Student: The target is a YolD-like family protein from Bacillus.

Target sequence: MMLPEHVSLLRELESNRNRMKRPVLDMSQIEDMERVICEAMEFNMPVQFAVFKPLPFLNGVEMGEVIYIEGKIHYINQTRKVFHVVDSKGDTNLIKFEDVVGVKAK

Starting minibinder: SHFDLFDKIVEKVKEIIEKNDGEIDEEEGELDPDDLDYLPPNGITLIFIVPAKGKKYRVIVRIYKDKNGKAKFRAKVKPL

The predicted pose of the binder on its target:
């Protein structure tokens, strides 16, 4: 059986392999996401957000990973540039506009 | 610049909030129809939290094209 610190080290090494630069989205991708968001809010449908989560900078380069958050969009705070997304447990997730790299209906 | 659509809508809504006091049952405005071409054709409803006049407002916006193809919105505004 591996010691807990050995498992943690292996996961850290895997995370470093899976790190990616922040994706750059074109206008067509943003419009597709807007369409999904608008439809989901109209019909109160859950969505899955693909969210870029930045990790601490390594060698001055912003790296991160993509995580997935599912829920219903309750409202948009345009001033703070976030979506208020409530998951199935009733917890609110604040998702920054700039961190969204995908959205699909569930 | 992500989600410029929402910026455009909120700026119009802020104009309405600044012209009116308190709760608004319904106020209409216009949008650029080109901004709606990629959206669902039957109209959409969005919900925003909008800061204005030192307060926060919950705004429900119905966006649609009229029979002449003009892009319009109707807004209901409630202070928080």
């Amino acid at each position: 059986m591996m010691l807990p610190e050995h498992v943690s080290l292996l996961r850290e090494l895997e995370s470093n392999r899976n790190r990616m630069k922040r994706p750059v989205l074109d206008m067509s991708q943003i419009e597709d996401m807007e369409r999904v968001i608008c439809e989901a809010m109209e019909f109160n449908m859950p969505v899955q957000f693909a969210v870029f989560k930045p990790l601490p900078f390594l060698n001055g380069v912003e790296m991160g990973e993509v995580i997935y958050i599912e829920g219903k969009i309750h409202y948009i705070n345009q001033t703070r540039k976030v979506f208020h997304v409530v998951d199935s447990k009733g917890d609110t997730n604040l998702i920054k506009f700039e961190d969204v790299v995908g959205v699909k209906a569930k | 610049s992500h989600f410029d659509l929402f910026d455009k809508i909120v700026e119009k809504v802020k104009e309405i909030i600044e012209k009116n006091d308190g709760e608004i049952d319904e106020e209409e405005g216009e949008l650029d129809p080109d901004d709606l071409d990629y959206l669902p054709p039957n109209g959409i409803t969005l919900i925003f939290i909008v800061p204005a006049k030192g307060k926060k407002y919950r705004v429900i916006v119905r966006i649609y094209k009229d029979k002449n193809g003009k892009a319009k919105f109707r807004a209901k505004v409630k202070p928080l």

All structures and binding effects here are computed, with none tested experimentally.

In the binder, Ile44 touches target Cys38, Pro51 touches target Thr79, and Ile47 lies against target Tyr75 while pairing backbones with Ile76. Do I44V, I47V and P51H make a better binder?

Tutor: No, a far worse one is predicted, with no reliable bound structure. The shorter valines may cover too little of the target, though the histidine could also be responsible.

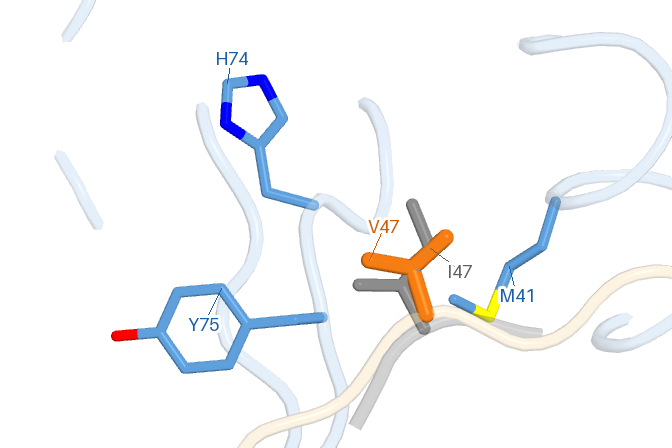
I47V near target Met41, His74 and Tyr75, with the old side chain gray, the new one orange and target residues blue. These views use one predicted model apiece and draw its polar contacts as dashes; the discussion ignores those that don't recur across predictions.

Student: Binder Phe3 nestles among target Met33, Glu34, Ile37, Phe83, Phe97 and Val100. Binder Phe6 meets target Ile76, Phe83 and Phe97, and binder Asp7 bonds with target Gln78 and Lys81. Say whether F3W, F6D and D7E hurt or help.

Tutor: They hurt predicted binding badly, leaving the placement uncertain. Aspartate would put a charge against a greasy patch, and tryptophan may be too large.

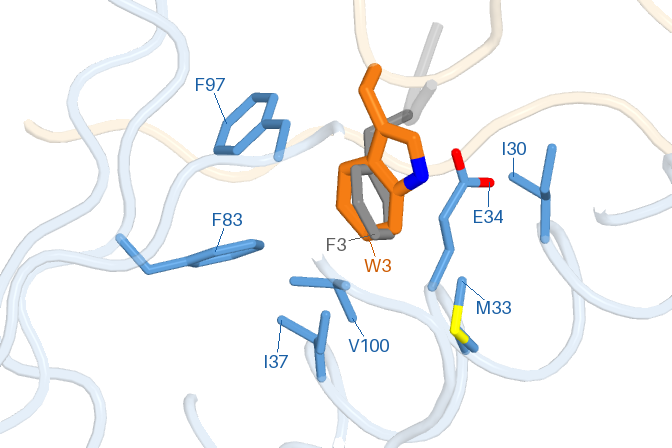
F3W among target Met33, Ile37, Phe83 and Phe97.

Student: F6M and I44M alter that same Phe6 and the isoleucine on target Cys38. Sort the variant: stronger, weaker or no change?

Tutor: Much weaker in the prediction, with no convincing complex. Both stay hydrophobic, so shape or rigidity probably matters at one site or both.

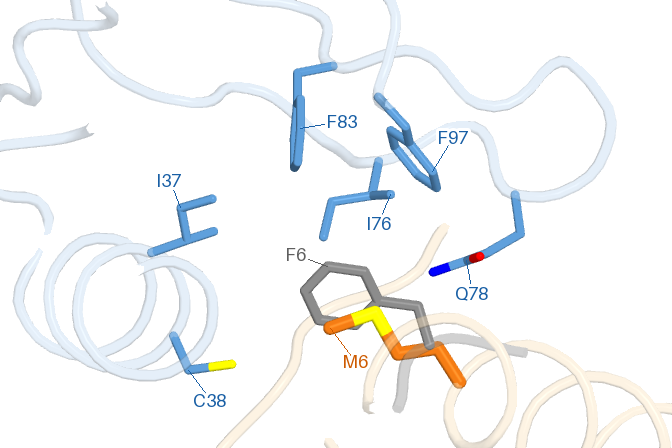
F6M near target Ile76, Phe83 and Phe97.

Student: On the binder's second strand, Phe48 touches target Ile76, while Ile49 pairs backbones with it and rests on target Tyr75. Rate F48W with I49Y: helps, hurts or neutral?

Tutor: It is expected to hurt greatly, and no dependable pose emerges. Larger rings may obstruct the strand pairing.

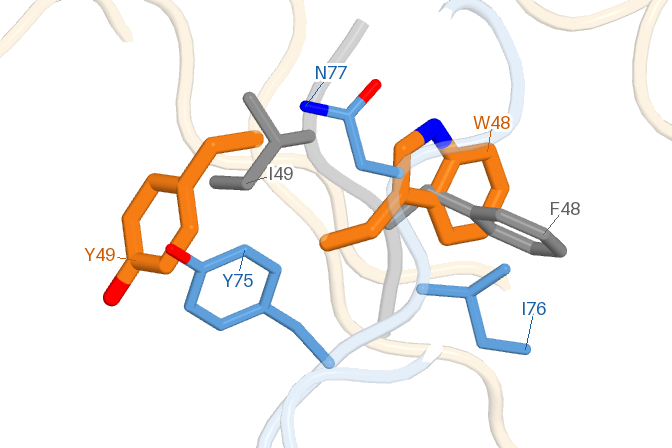
I49Y and F48W beside target Tyr75, Ile76 and Asn77.

Student: Binder Thr45 hydrogen-bonds to target Glu42, along the strand from the Phe48 contact with target Ile76. Is the T45H, F48M variant stronger or weaker than the start?

Tutor: Stronger, as modeled, and it becomes the current lead. His45 keeps the hydrogen bonds and adds packing against Glu42, while Met48 still meets Ile76. A closer fit may outweigh losses such as binder Arg62's salt bridge to Glu42, but neither substitution can take sole credit.

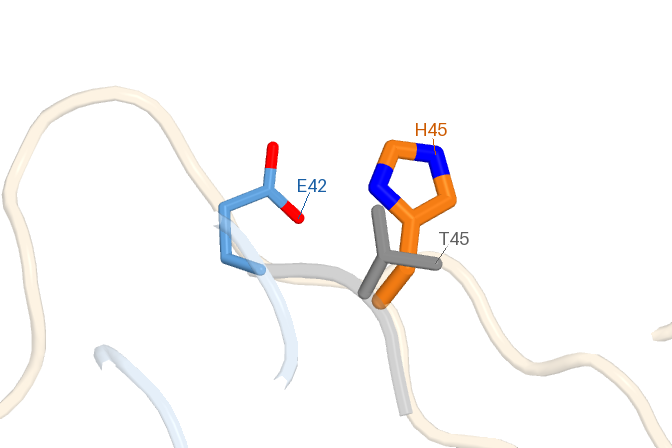
T45H beside target Glu42.

Student: In the binder, Phe3 fills its hydrophobic pocket, Tyr38 contacts target Glu31 and Glu34, and Val50 grazes target Thr79. Do F3L, Y38R and V50R improve the current lead?

Tutor: No, predicted binding is far worse, with no trustworthy arrangement. Losing the aromatic rings is a plausible cause.

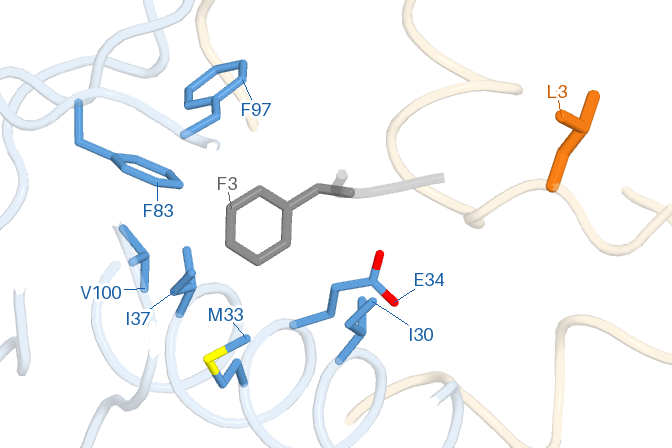
F3L among target Met33, Ile37, Phe83 and Phe97.

Student: Binder loop residue Leu39 touches target Cys38, and binder Arg58 lies against target Tyr75 and hydrogen-bonds to it. Where do L39H and R58K fall: stronger, weaker or unchanged?

Tutor: Far weaker, by prediction. Neither new residue holds a steady contact, and binder Tyr38 loses target Glu31 and Glu34. Histidine may unsettle the loop, and lysine lacks arginine's flat group for lying against a ring.

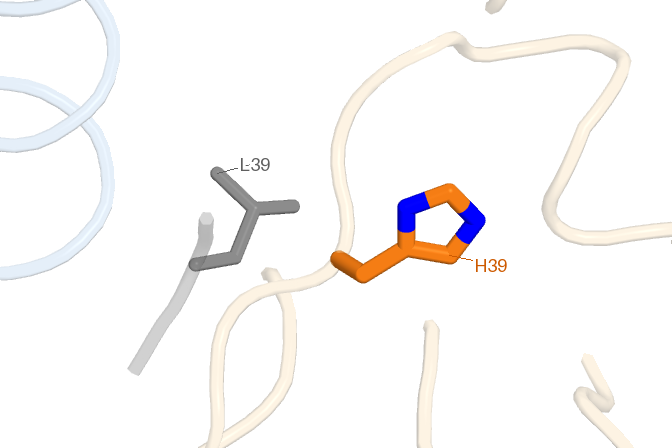
L39H, with no target residue close enough to draw.

Student: Binder Phe6 now touches target Ile37, Ile76 and Phe83. Binder Pro51 meets target Gln78 and Thr79, and its neighbor Val50 brushes Thr79. How do F6M, V50T and P51N rate?

Tutor: They hurt severely in the model, which cannot place the binder reliably. Both F6M variants fare badly, suggesting the ring matters, though neither isolates it.

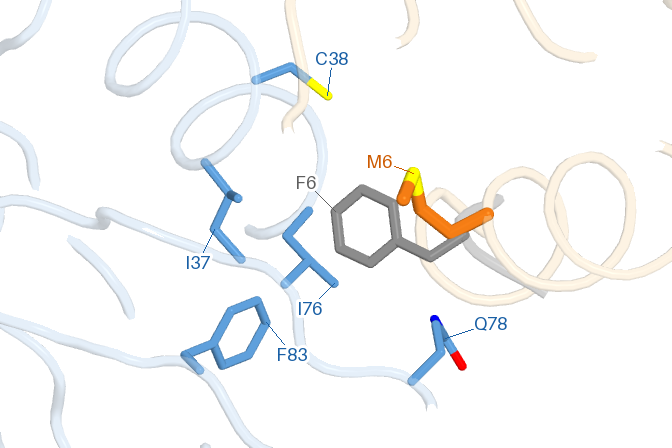
F6M near target Ile37, Ile76 and Phe83.

Student: Binder Pro40 rests on target Glu39, and Lys56, on the binder's third strand, scarcely reaches target Thr79. Which describes P40S with K56E, stronger or weaker?

Tutor: A stronger predicted binder, and now the current lead. Glu56 sits against Thr79 and hydrogen-bonds to it, while Ser40 only skims target Arg35. The glutamate, a good hydrogen-bond acceptor, seems the likelier contributor.

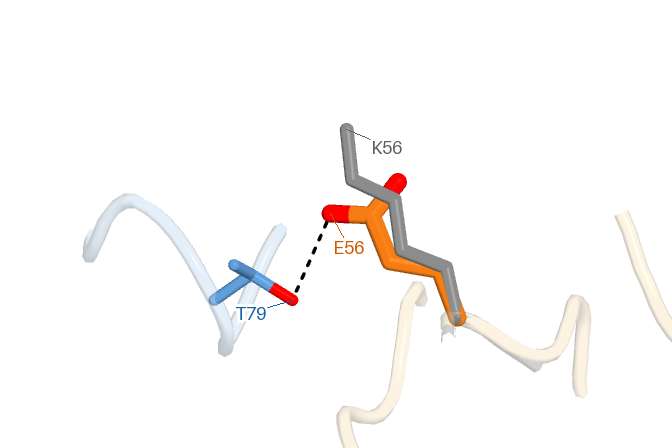
K56E beside target Thr79.

Student: Binder His2 touches target Phe97 and Glu98, hydrogen-bonding to the former's backbone. Binder Val10 and Pro51 touch target Gln78, and Pro51 also meets Thr79. Do H2L, V10A and P51E make a better binder?

Tutor: No, a much worse one is expected. Ala10 keeps Gln78 and Glu51 makes a backbone hydrogen bond to Thr79, but Leu2 moves to target Glu34 and Ile37. Binder Phe3 loses part of its pocket, perhaps displaced by the leucine.

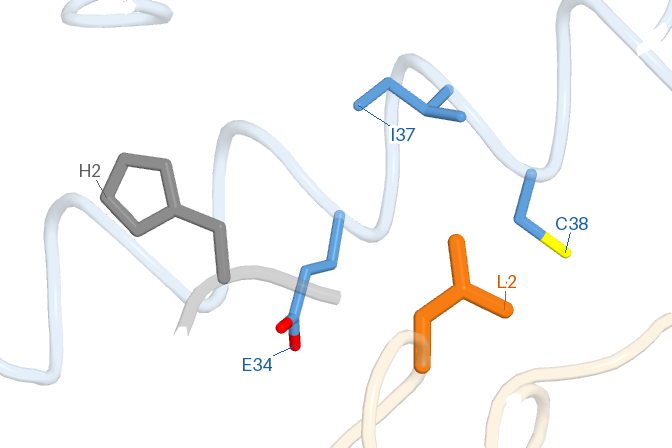
H2L near target Glu34, Ile37 and Cys38.

Student: H2L again replaces the histidine on target Phe97, now with I49V. Binder Ile49 touches target Tyr75 and Asn77 and pairs backbones with Ile76 and Gln78. Does this hurt or help?

Tutor: It hurts computed binding greatly, and the pose is unresolved. Valine can still pair backbones, so the recurring leucine or reduced side-chain packing may be to blame.

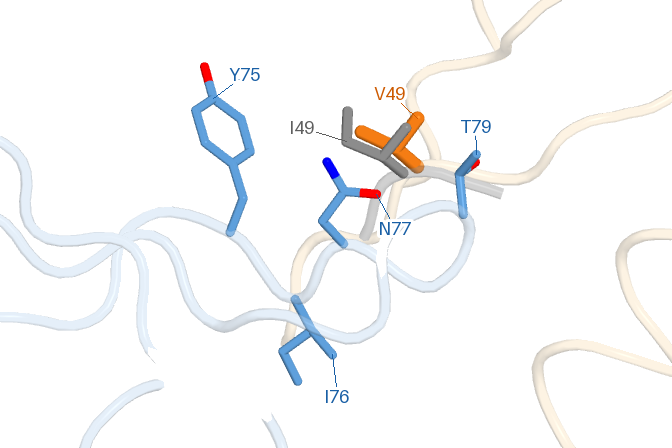
I49V near target Tyr75, Ile76 and Asn77.

Student: Binder Asp7 forms a salt bridge with target Lys81, and binder Met48 touches target Ile76 and Gln78. Sort D7R with M48I: stronger, weaker or no change?

Tutor: Predicted to be far weaker, without a credible complex. Arginine could repel Lys81, and branched isoleucine may fit poorly where methionine bends.

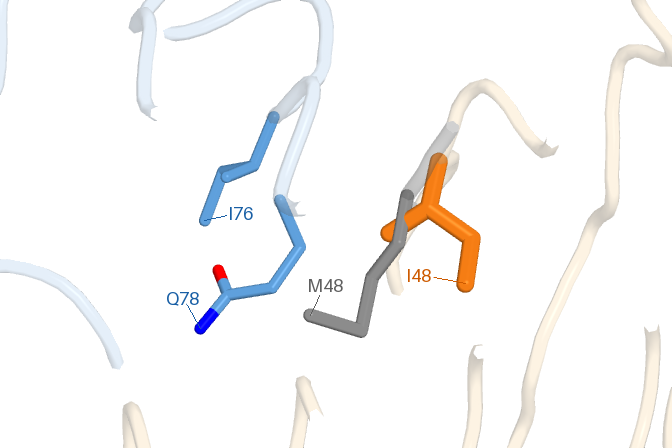
M48I beside target Ile76 and Gln78.

Student: Binder Glu27 has no lasting target contact, while binder Glu56 hydrogen-bonds to target Thr79. Rate E27A with E56K.

Tutor: It hurts sharply in the prediction. Ala27 makes no steady contact, and Lys56 touches Thr79 without the hydrogen bond. Binder His2 also loses its bond to target Phe97. This supports glutamate at 56, although E27A could act indirectly.

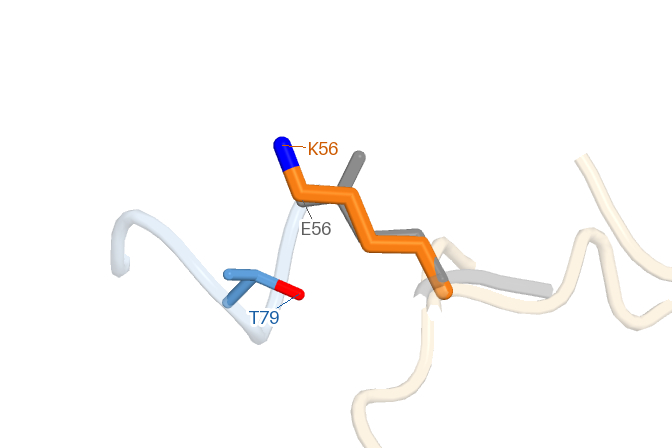
E56K beside target Thr79.

Student: D7W and I47M replace the binder's partners for target Lys81 and Tyr75. Is that stronger or weaker than the current lead?

Tutor: Much weaker, as computed, with no settled pose. Tryptophan cannot form the salt bridge, and methionine may support the strand less well than isoleucine.

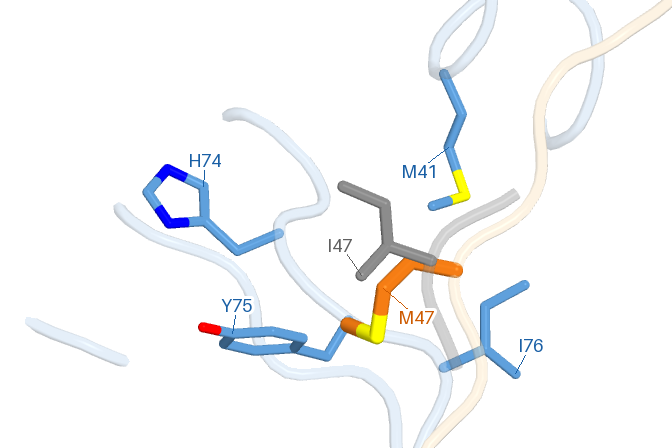
I47M near target Met41, Tyr75 and Ile76.

Student: Binder Phe3 occupies the pocket by target Phe83 and Phe97, while binder Val50 just reaches target Thr79. Do F3I and V50Q improve binding?

Tutor: No, it is predicted to be far worse, and the binder's position is unclear. Isoleucine probably cannot fill the space as a phenyl ring does.

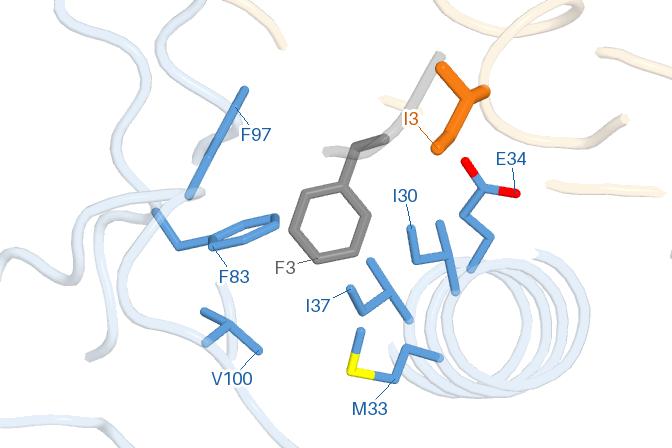
F3I among target Met33, Ile37, Phe83 and Phe97.

Student: Binder His2 contacts target Phe97 and Glu98, binder Val10 meets target Gln78, and binder Ser40 skims target Arg35. Do H2R, V10A and S40P make a better binder?

Tutor: Yes, the prediction says they do, and all are kept. Arg2 lies against target Leu25, Phe97 and Glu98 and hydrogen-bonds to the backbones of Glu98 and Val100. Ala10 retains Gln78, Pro40 regains target Glu39, and binder Leu39 returns to target Cys38. Arginine's reach and the restored proline may both contribute.

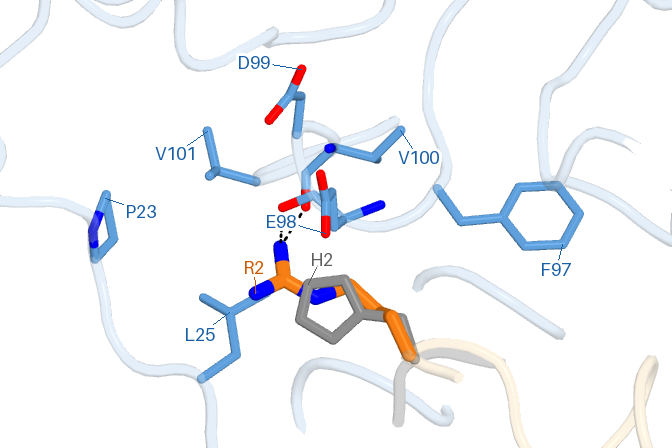
H2R near target Leu25, Phe97, Glu98 and Val100.

Student: Which design is best overall?

Tutor: That one, predicted to bind far better than the start. It carries H2R, V10A, T45H, F48M and K56E.

Final sequence: SRFDLFDKIAEKVKEIIEKNDGEIDEEEGELDPDDLDYLPPNGIHLIMIVPAKGKEYRVIVRIYKDKNGKAKFRAKVKPL

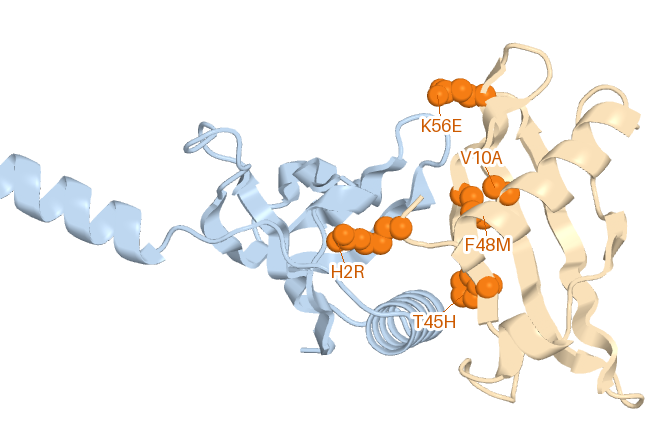
The final complex, with the target pale blue, the binder pale orange and side chains that differ from the start as orange spheres.

Student: What does this target want from a binder?

Tutor: The predictions favor phenylalanines at binder positions 3 and 6, against the hydrophobic patch around target Ile37 and Phe83. They also favor a binder strand carrying Ile47, Met48 and Ile49, paired with the backbone of target Ile76 and Gln78, and a loop with Tyr38 and Leu39 against the target's helix.

Around that core, they favor polar binder residues: Arg2 for the target backbone near Glu98, Asp7 for target Lys81, His45 for target Glu42 and Glu56 for target Thr79.

They argue against replacing either phenylalanine, enlarging positions 48 and 49 together, putting leucine at 2, or removing the acids at 7 and 56. Because every variant combines substitutions, each single-position preference remains an inference.